# A nanobody against a DUF397 domain-containing protein

The target is a DUF397 domain-containing protein from Streptomyces.

Target sequence: MSTKRRLRKLVVDETAVYRWSVSHRHSTEGPCAEVLTLGRDGTTTRLVFLGGQGRFVPDGWLHSGCVAIGEASLNLHEPGVVRAFVDEAARRGLLGGPAEVDGWELFPAVAAARARDA

Starting nanobody, numbered sequentially along the chain: QVQLQESGGGLVQAGGSLRLSCAASGTDIGNYPMGWYRQAPGKQREWVAGITTSGTGTYADFVKGRFTISRDNAKNTVFLQMNSLKPEDTAVYYCNRLHLTDDDEELPWGKGTQVTVSS

Folding the sequences together gives this model.
């Protein structure tokens, strides 16, 4: 069951403020998914993490935001993780472009960036 | 004017193979994660397989190992390669976008393509 949600703010710098939220889809009639929604200047981009095939998403209620491949894990509720996804999406020119993006494509770069900054 | 057109179904003996196609018009389905669904008579439509916008597939437990979902975004088309077919796979097959949040609207459903697997 997905829920309507309020976008939270992520302040990147003086002129760059993103609004973001995380939603979880658990369905007996489809894959579980985590969706990170990023908004700026009236546009949104959704980073979609479909579970399955070695890609792990929560199989439970909405308080979890962890997505994982192998031993790497990221919590989408952490503002630092969200910031890393924003940075990577911006670097790839994906913000303001496609409405839905495969979040797993960005995952390795974000996980590497987070490991360096830890 | 969005239309989804499924094709490639037919009658096949158990153990056989079919390749289903879903051609879209009126929208760019490359913007969406997509799925295949099926519906047997008297049953609810059920999800079979899904695919990310980047082409990574995921599958319902009952079909893992036998089916492969793929997409060709340049042709605005999604595919389902069905191998080792069983009589239980008999159904009408449909494609649509994955419905991942309450804000997601279904695309208009196509007529589907009939798959019939004889023993």
């Amino acid at each position: 069951m997905s829920t309507k949600r309020r976008l939270r703010k992520l302040v990147v710098d003086e002129t760059a403020v993103y609004r973001w939220s995380v939603s979880h889809r658990h369905s007996t009639e489809g894959p579980c998914a985590e969706v990170l929604t990023l908004g700026r200047d009236g546009t949104t981009t959704r980073l979609v993490f479909l579970g399955g095939q070695g890609r792990f998403v929560p199989d439970g209620w909405l308080h979890s935001g962890c997505v994982a491949i192998g031993e790497a894990s990221l919590n989408l509720h952490e503002p630092g993780v969200v910031r890393a996804f924003v940075d990577e999406a911006a670097r790839r020119g994906l913000l303001g472009g496609p409405a839905e993006v495969d979040g797993w494509e960005l995952f390795p770069a974000v996980a590497a960036a987070r490991a360096r900054d830890a | 004017q969005v239309q989804l057109q499924e094709s490639g179904g037919g009658l096949v003996q158990a153990g056989g193979s079919l390749r289903l196609s879903c051609a879209a018009s009126g929208t760019d389905i490359g913007n969406y994660p997509m799925g295949w669904y099926r519906q047997a008579p008297g049953k609810q439509r059920e999800w079979v397989a899904g695919i990310t916008t980047s082409g990574t597939g995921t599958y319902a437990d009952f079909v893992k190992g036998r089916f492969t979902i793929s997409r060709d975004n340049a042709k605005n088309t999604v595919f389902l390669q069905m191998n080792s077919l069983k009589p239980e796979d008999t159904a009408v097959y449909y494609c649509n976008r994955l419905h991942l949040t309450d804000d997601d609207e279904e695309l208009p459903w196509g007529k589907g393509t009939q798959v019939t697997v004889s023993s």

All structures and binding effects described here are predicted by computation, and none has been measured.

## T to S at position 52

The first candidate changes T to S at position 52 in the nanobody's CDR2, and predicted affinity rises sharply. T52 lies against target L50 and D102 and hydrogen-bonds to D102. Serine keeps the bond and gives up the L50 contact, which suggests that the hydroxyl is useful and the methyl group a poor fit. This candidate becomes the parent, the best design so far and the basis for further changes.

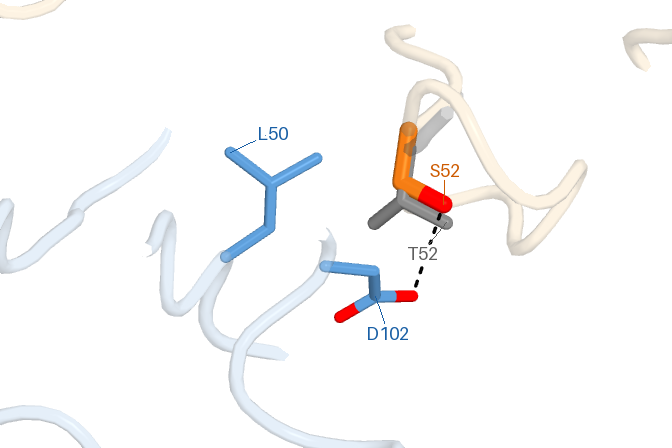
T to S at position 52 beside target L50 and D102, with the old side chain gray, the new one orange and target residues blue. The close-ups each come from a single predicted structure, whose polar contacts are dashed; the text counts only contacts that most of the models share.

## S to T at position 52, E to Y at position 106

With S to T at position 52 and E to Y at position 106 in CDR3, the modelled interface deteriorates. Threonine again touches target L50, while neither residue at 106 makes a steady contact. Binder H99 gains a contact with target R25. The returning methyl is the likelier cause, though tyrosine may contribute. The parent stays.

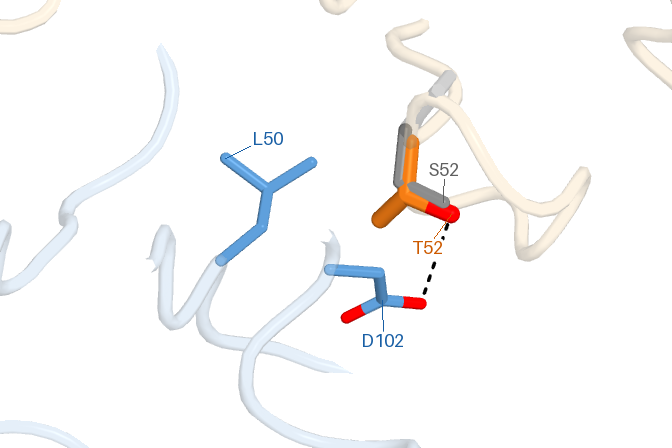
S to T at position 52, with target L50 and D102.

## T to Y at position 58, H to P at position 99

This candidate pairs T to Y at position 58 in CDR2 with H to P at position 99 in CDR3. Predicted affinity falls steeply, and no reliable binding arrangement emerges. In the parent, T58 rests on target P31 and L50 and hydrogen-bonds to the G51 backbone, while the H99 backbone bonds to target R25. A tyrosine ring may crowd the threonine's site, but the two effects cannot be separated.

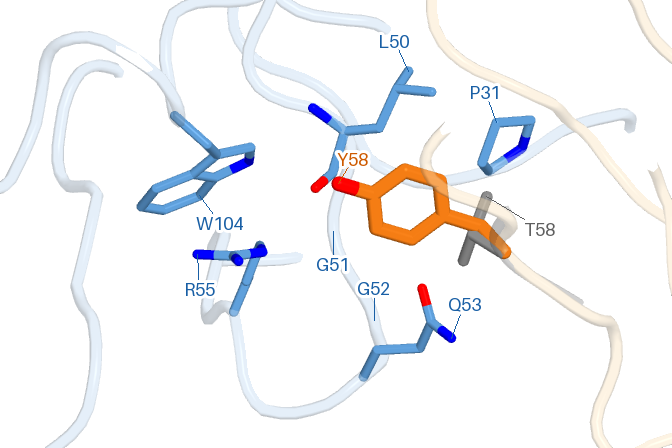
T to Y at position 58, overlaid on the parent's pose, near target P31, L50 and G51.

## N to L at position 31, H to P at position 99

Changing N to L at position 31 in CDR1 along with H to P at position 99 makes the modelled interface deteriorate badly. The parent's N31 touches target A99 and forms a backbone-to-backbone hydrogen bond with target E100, a bond that leucine could also make. The candidate's placement is too uncertain to show what is lost.

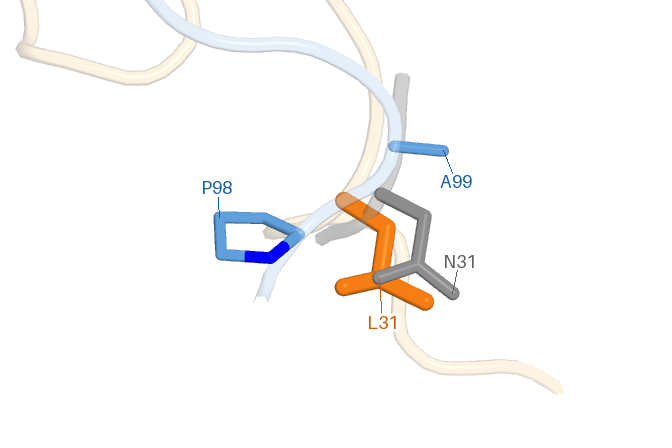
N to L at position 31, with target P98 and A99.

## T to M at position 53, T to Q at position 101

Predicted affinity falls heavily with T to M at position 53 in CDR2 and T to Q at position 101 in CDR3. In the parent, T53 hydrogen-bonds to the backbone of target E100, and T101 leans on target V35. Methionine has no hydroxyl, and glutamine is longer and more polar than threonine. Either could explain why the complex has no well-defined pose.

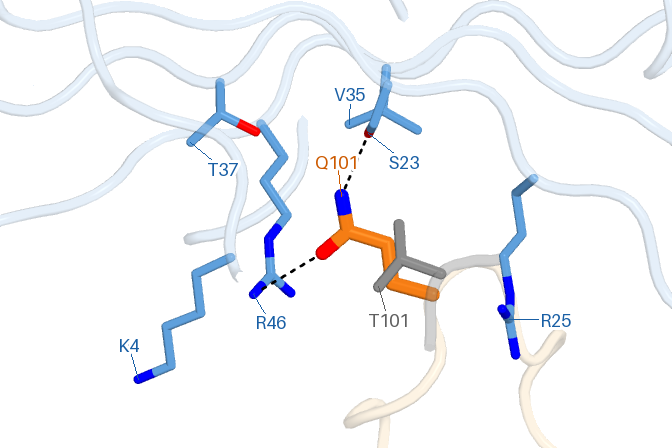
T to Q at position 101, near target S23, R25, V35 and R46.

## H to P at position 99

On its own, H to P at position 99 causes the modelled interface to deteriorate severely. No dependable pose remains in which to check the backbone bond to target R25. Proline restricts backbone shape, perhaps in a way this parent accommodates poorly. Since it suffices for a large loss, the earlier pairings say little about their other changes.

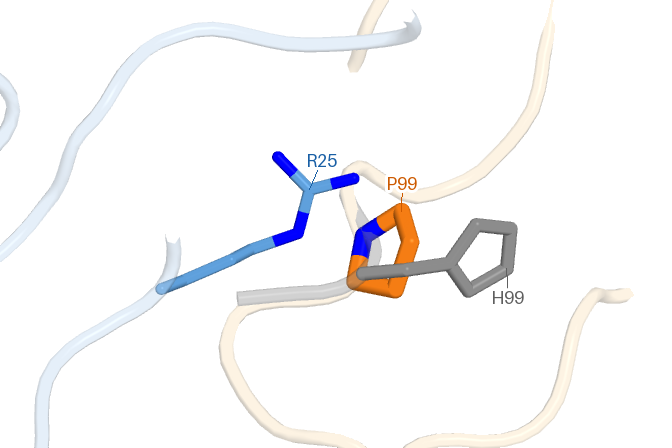
H to P at position 99, with target R25.

## N to H at position 31, T to V at position 53

The combination of N to H at position 31 and T to V at position 53 brings a large fall in predicted affinity, with the nanobody's position left unresolved. Both original residues hydrogen-bond to the backbone of target E100. Valine resembles threonine in shape but lacks its hydroxyl, so a lost bond is plausible, although histidine may share the responsibility.

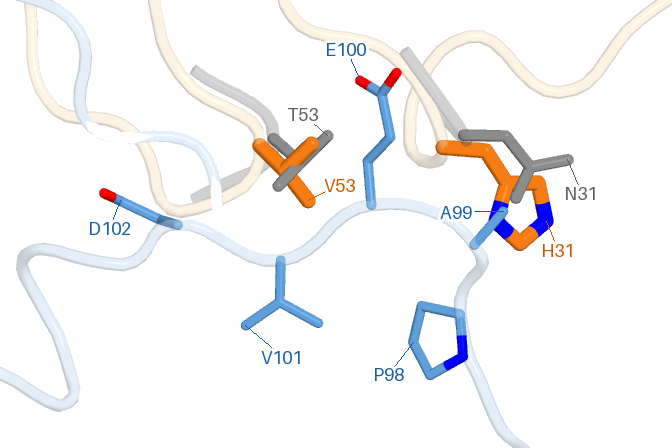
N to H at position 31 and T to V at position 53, along target P98 to D102.

## S to N at position 54, D to E at position 104

Here S to N at position 54 in CDR2 accompanies D to E at position 104 in CDR3, and the modelled interface deteriorates greatly. The parent's S54 hydrogen-bonds to target D102 and touches E105, while its D104 forms a salt bridge with target R46. Both changes preserve polarity but add length. Reach may matter at one or both sites, but there is no trustworthy pose to confirm it.

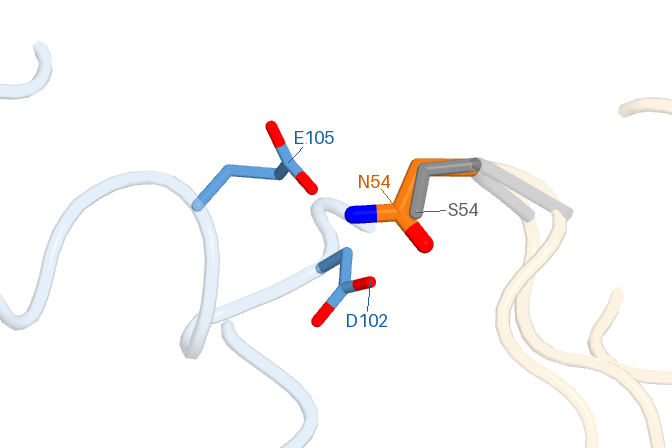
S to N at position 54, overlaid on the parent's pose, with target D102 and E105.

## Y to D at position 59, L to V at position 98

When Y to D at position 59 in CDR2 joins L to V at position 98 in CDR3, predicted affinity falls far below the parent's. Y59 only grazes target Q53, whereas L98 sits against target P31 and L50. The shorter valine may not reach that nonpolar surface, and aspartate replaces a ring with a charge. The candidate docks too uncertainly to tell which matters.

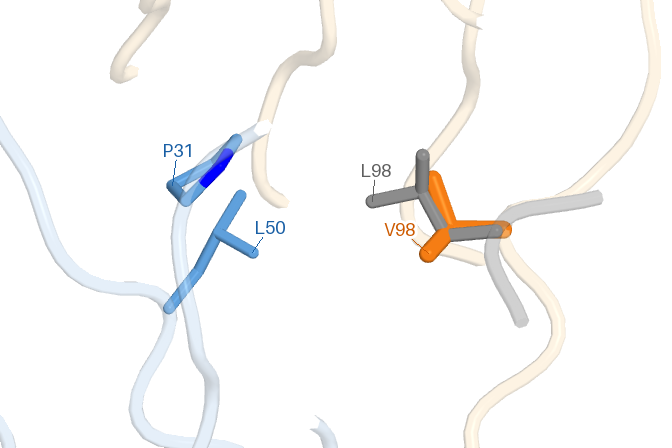
L to V at position 98, with target P31 and L50.

## S to G at position 52

A single change, S to G at position 52, makes the modelled interface deteriorate markedly. Glycine loses the hydrogen bond to target D102 and merely brushes L50. Binder T56 picks up a bond to D102, evidently without compensating. Serine's advantage over threonine therefore seems to depend on keeping the hydroxyl as well as being smaller.

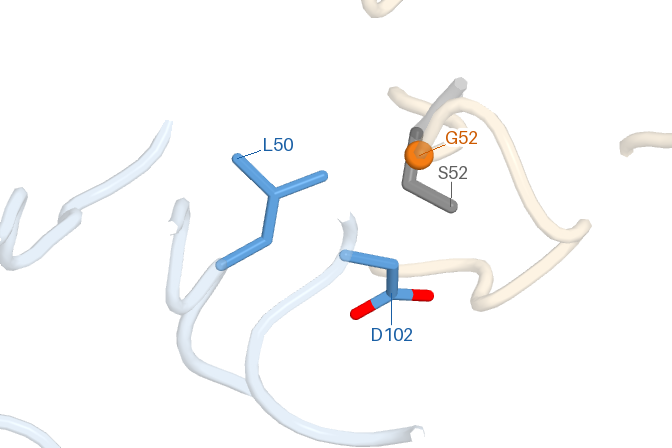
S to G at position 52, with target L50 and D102.

## S to V at position 52

Predicted affinity also falls sharply for S to V at position 52, and no convincing complex forms. Valine has threonine's branched bulk and no hydroxyl to offer target D102. All four residues tried here fit the inference that the site favors a small hydrogen-bond donor, so S52 stays.

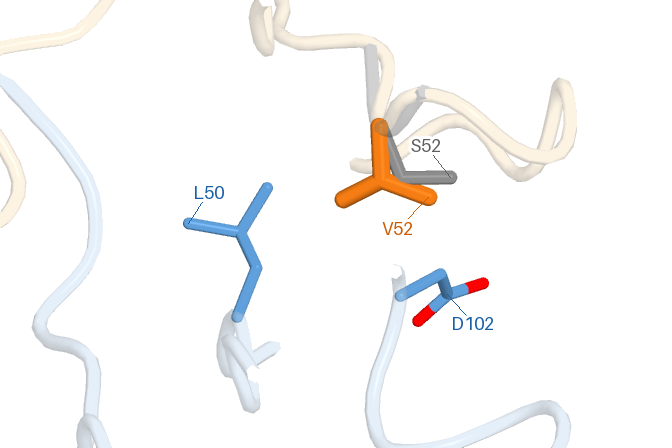
S to V at position 52, with target L50 and D102.

## T to Y at position 53, L to K at position 100

The next candidate carries T to Y at position 53 and L to K at position 100 in CDR3. Its modelled interface deteriorates drastically, leaving the pose undetermined. The parent's L100 nestles among target P31, V35, V48 and L50, a nonpolar patch where lysine's charge would be costly to bury. Tyrosine is also unlikely to reproduce the short hydrogen bond from T53, so either change could be responsible.

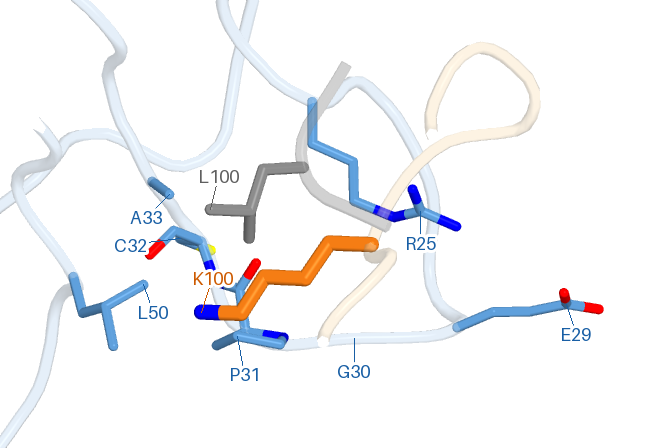
L to K at position 100, overlaid on the parent's pose, near target R25, P31 and L50.

## D to L at position 104

With only D to L at position 104, predicted affinity falls a long way. The salt bridge to target R46 disappears, and leucine rests on target R25 instead. Binder H99 also loses its bond to R25, and L100 leaves target V48. Binder R97 no longer sits near the like-charged R46, but that relief is insufficient. The aspartate appears to help hold CDR3 in place.

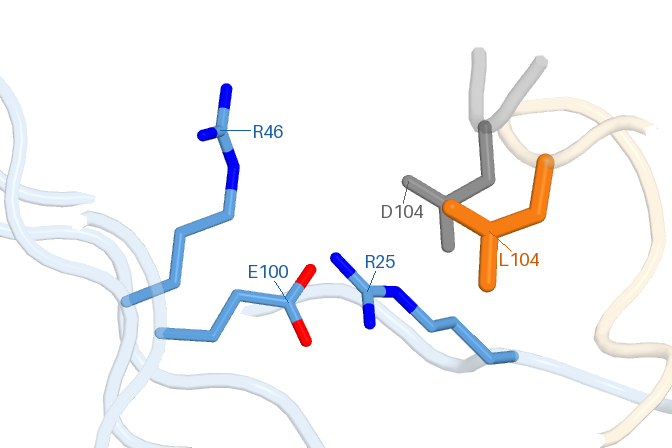
D to L at position 104, with target R25, R46 and E100.

## P to R at position 33, D to H at position 104

Combining P to R at position 33 in CDR1 with D to H at position 104 makes the modelled interface deteriorate substantially, and no clear pose is found. P33 touches target E100, which arginine might pair with, but the nearby V48 and L50 would suit a bulky charge poorly. Histidine also removes the negative partner of target R46, so neither change can be singled out.

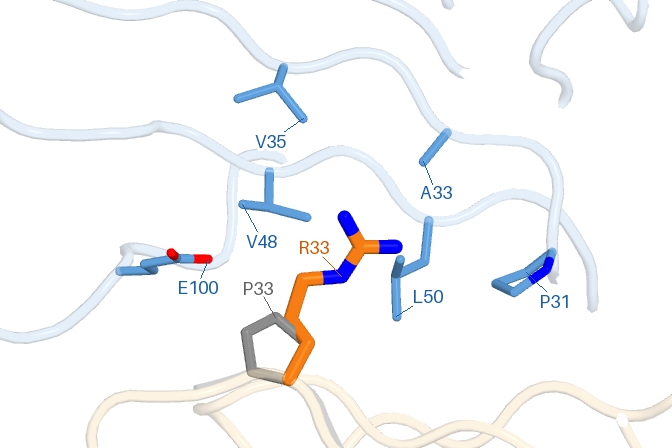
P to R at position 33, overlaid on the parent's pose, near target V48, L50 and E100.

## L to R at position 98

Changing L to R at position 98 alone produces a steep fall in predicted affinity. Leucine covers target P31 and L50, whereas the arginine candidate cannot be placed with any certainty. A long, charged side chain probably fits poorly against these nonpolar residues. L98 is retained.

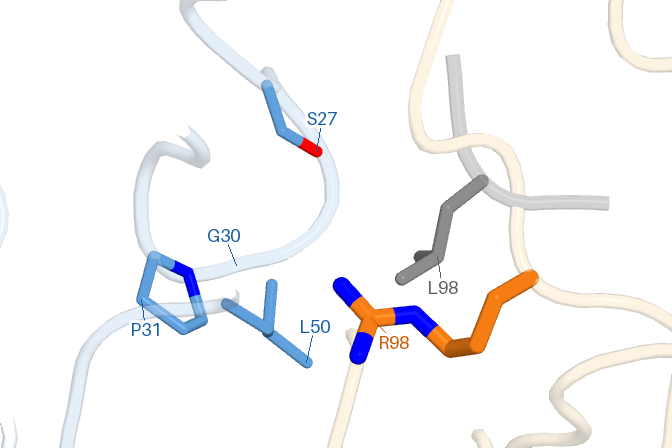
L to R at position 98, with target S27, G30, P31 and L50.

## N to L at position 31, P to V at position 33

With N to L at position 31 and P to V at position 33, the modelled interface improves. L31 keeps the backbone bond to target E100 and extends its contact from A99 to P98. V33 reaches target L50 and adds a backbone hydrogen bond to E100, plausibly using the amide hydrogen that proline lacks.

Other contacts shift too. Binder L98 and L100 leave target L50 and gain R25 and E100 respectively, T101 leaves target V35, and T56 bonds to target D102. The credit belongs to the pair, and both changes pass into the new parent.

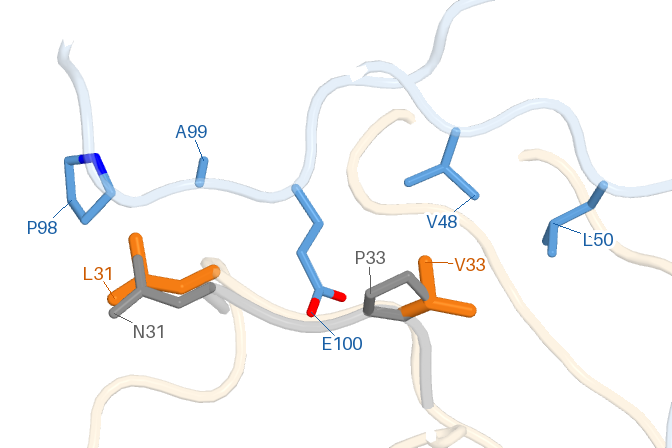
N to L at position 31 and P to V at position 33, with target V48, L50, P98, A99 and E100.

## T to P at position 101

Predicted affinity falls after T to P at position 101. Threonine only skims target S23 and R46, while proline settles against S23 and R25. Binder D102 and D103 gain contacts with R46, but D103 also approaches the like-charged target E100. Binder L31 loses target A99, and T56 loses target R55 and D102. These costs seem to outweigh the local gains, and the parent stands.

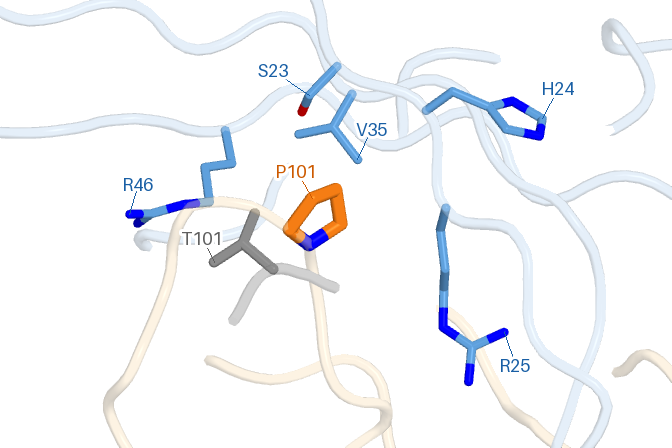
T to P at position 101, near target S23, R25 and R46.

## T to G at position 56, H to P at position 99

This candidate makes T to G at position 56 in CDR2 together with H to P at position 99, and predicted affinity rises. Glycine gives up threonine's hydrogen bond to target D102 and only lightly touches L50 and R55. P99 keeps the backbone bond to target R25, presumably through its carbonyl oxygen.

The contacts do not explain the gain. The same proline was strongly unfavorable in an earlier parent, so its effect may depend on G56 or on the new CDR1 residues. Both changes are kept.

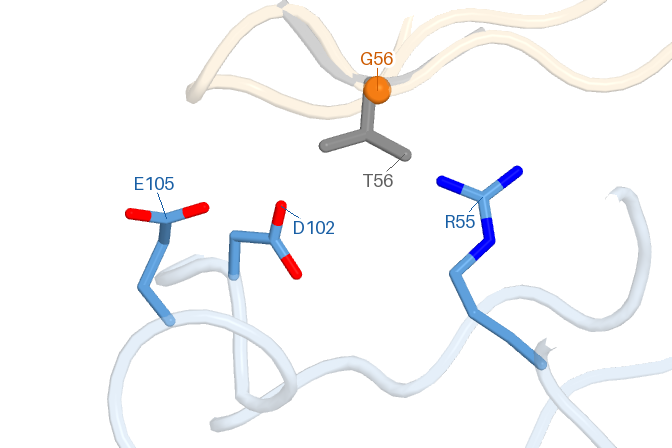
T to G at position 56, with target R55, D102 and E105.

## What the predictions favor

The last candidate is the best overall. It carries L31, V33, S52, G56 and P99, its pose is predicted with confidence, and its predicted affinity is far above that of the starting nanobody.

Final sequence: QVQLQESGGGLVQAGGSLRLSCAASGTDIGLYVMGWYRQAPGKQREWVAGISTSGGGTYADFVKGRFTISRDNAKNTVFLQMNSLKPEDTAVYYCNRLPLTDDDEELPWGKGTQVTVSS

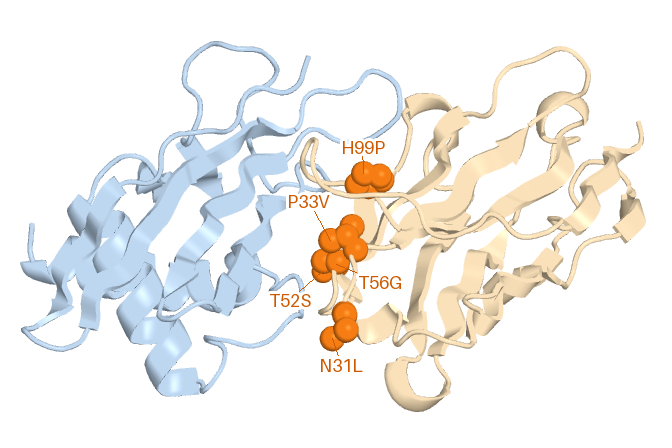
The final complex, with the target pale blue, the nanobody pale orange and the side chains that differ from the start as orange spheres.

The predictions favor small hydroxyl-bearing residues in CDR2. Binder S52 and S54 bond to target D102, while T53 and T58 bond to the backbone of target E100 and G51. The evidence is clearest at position 52, where serine outperforms both smaller and branched residues.

Nonpolar side chains suit the surrounding surface: binder L31 on target P98 and A99, V33 on L50, L98 on P31 and L100 on V48. Framework W47, never varied, covers target E29 to P31. Backbone bonds from binder positions 31 and 33 to target E100, and from 99 to R25, accompany this packing. Two salt bridges complete it, from binder D104 to target R46 and from binder R97 to target E100.

The predictions argue against losing the hydroxyl at 52 or the aspartate at 104, and against arginine at 98 or proline at 101. Larger residues at 53 and 54 and lysine at 100 are suspect, though tried only alongside other changes. Proline at 99 is favored only in the company of L31, V33 and G56.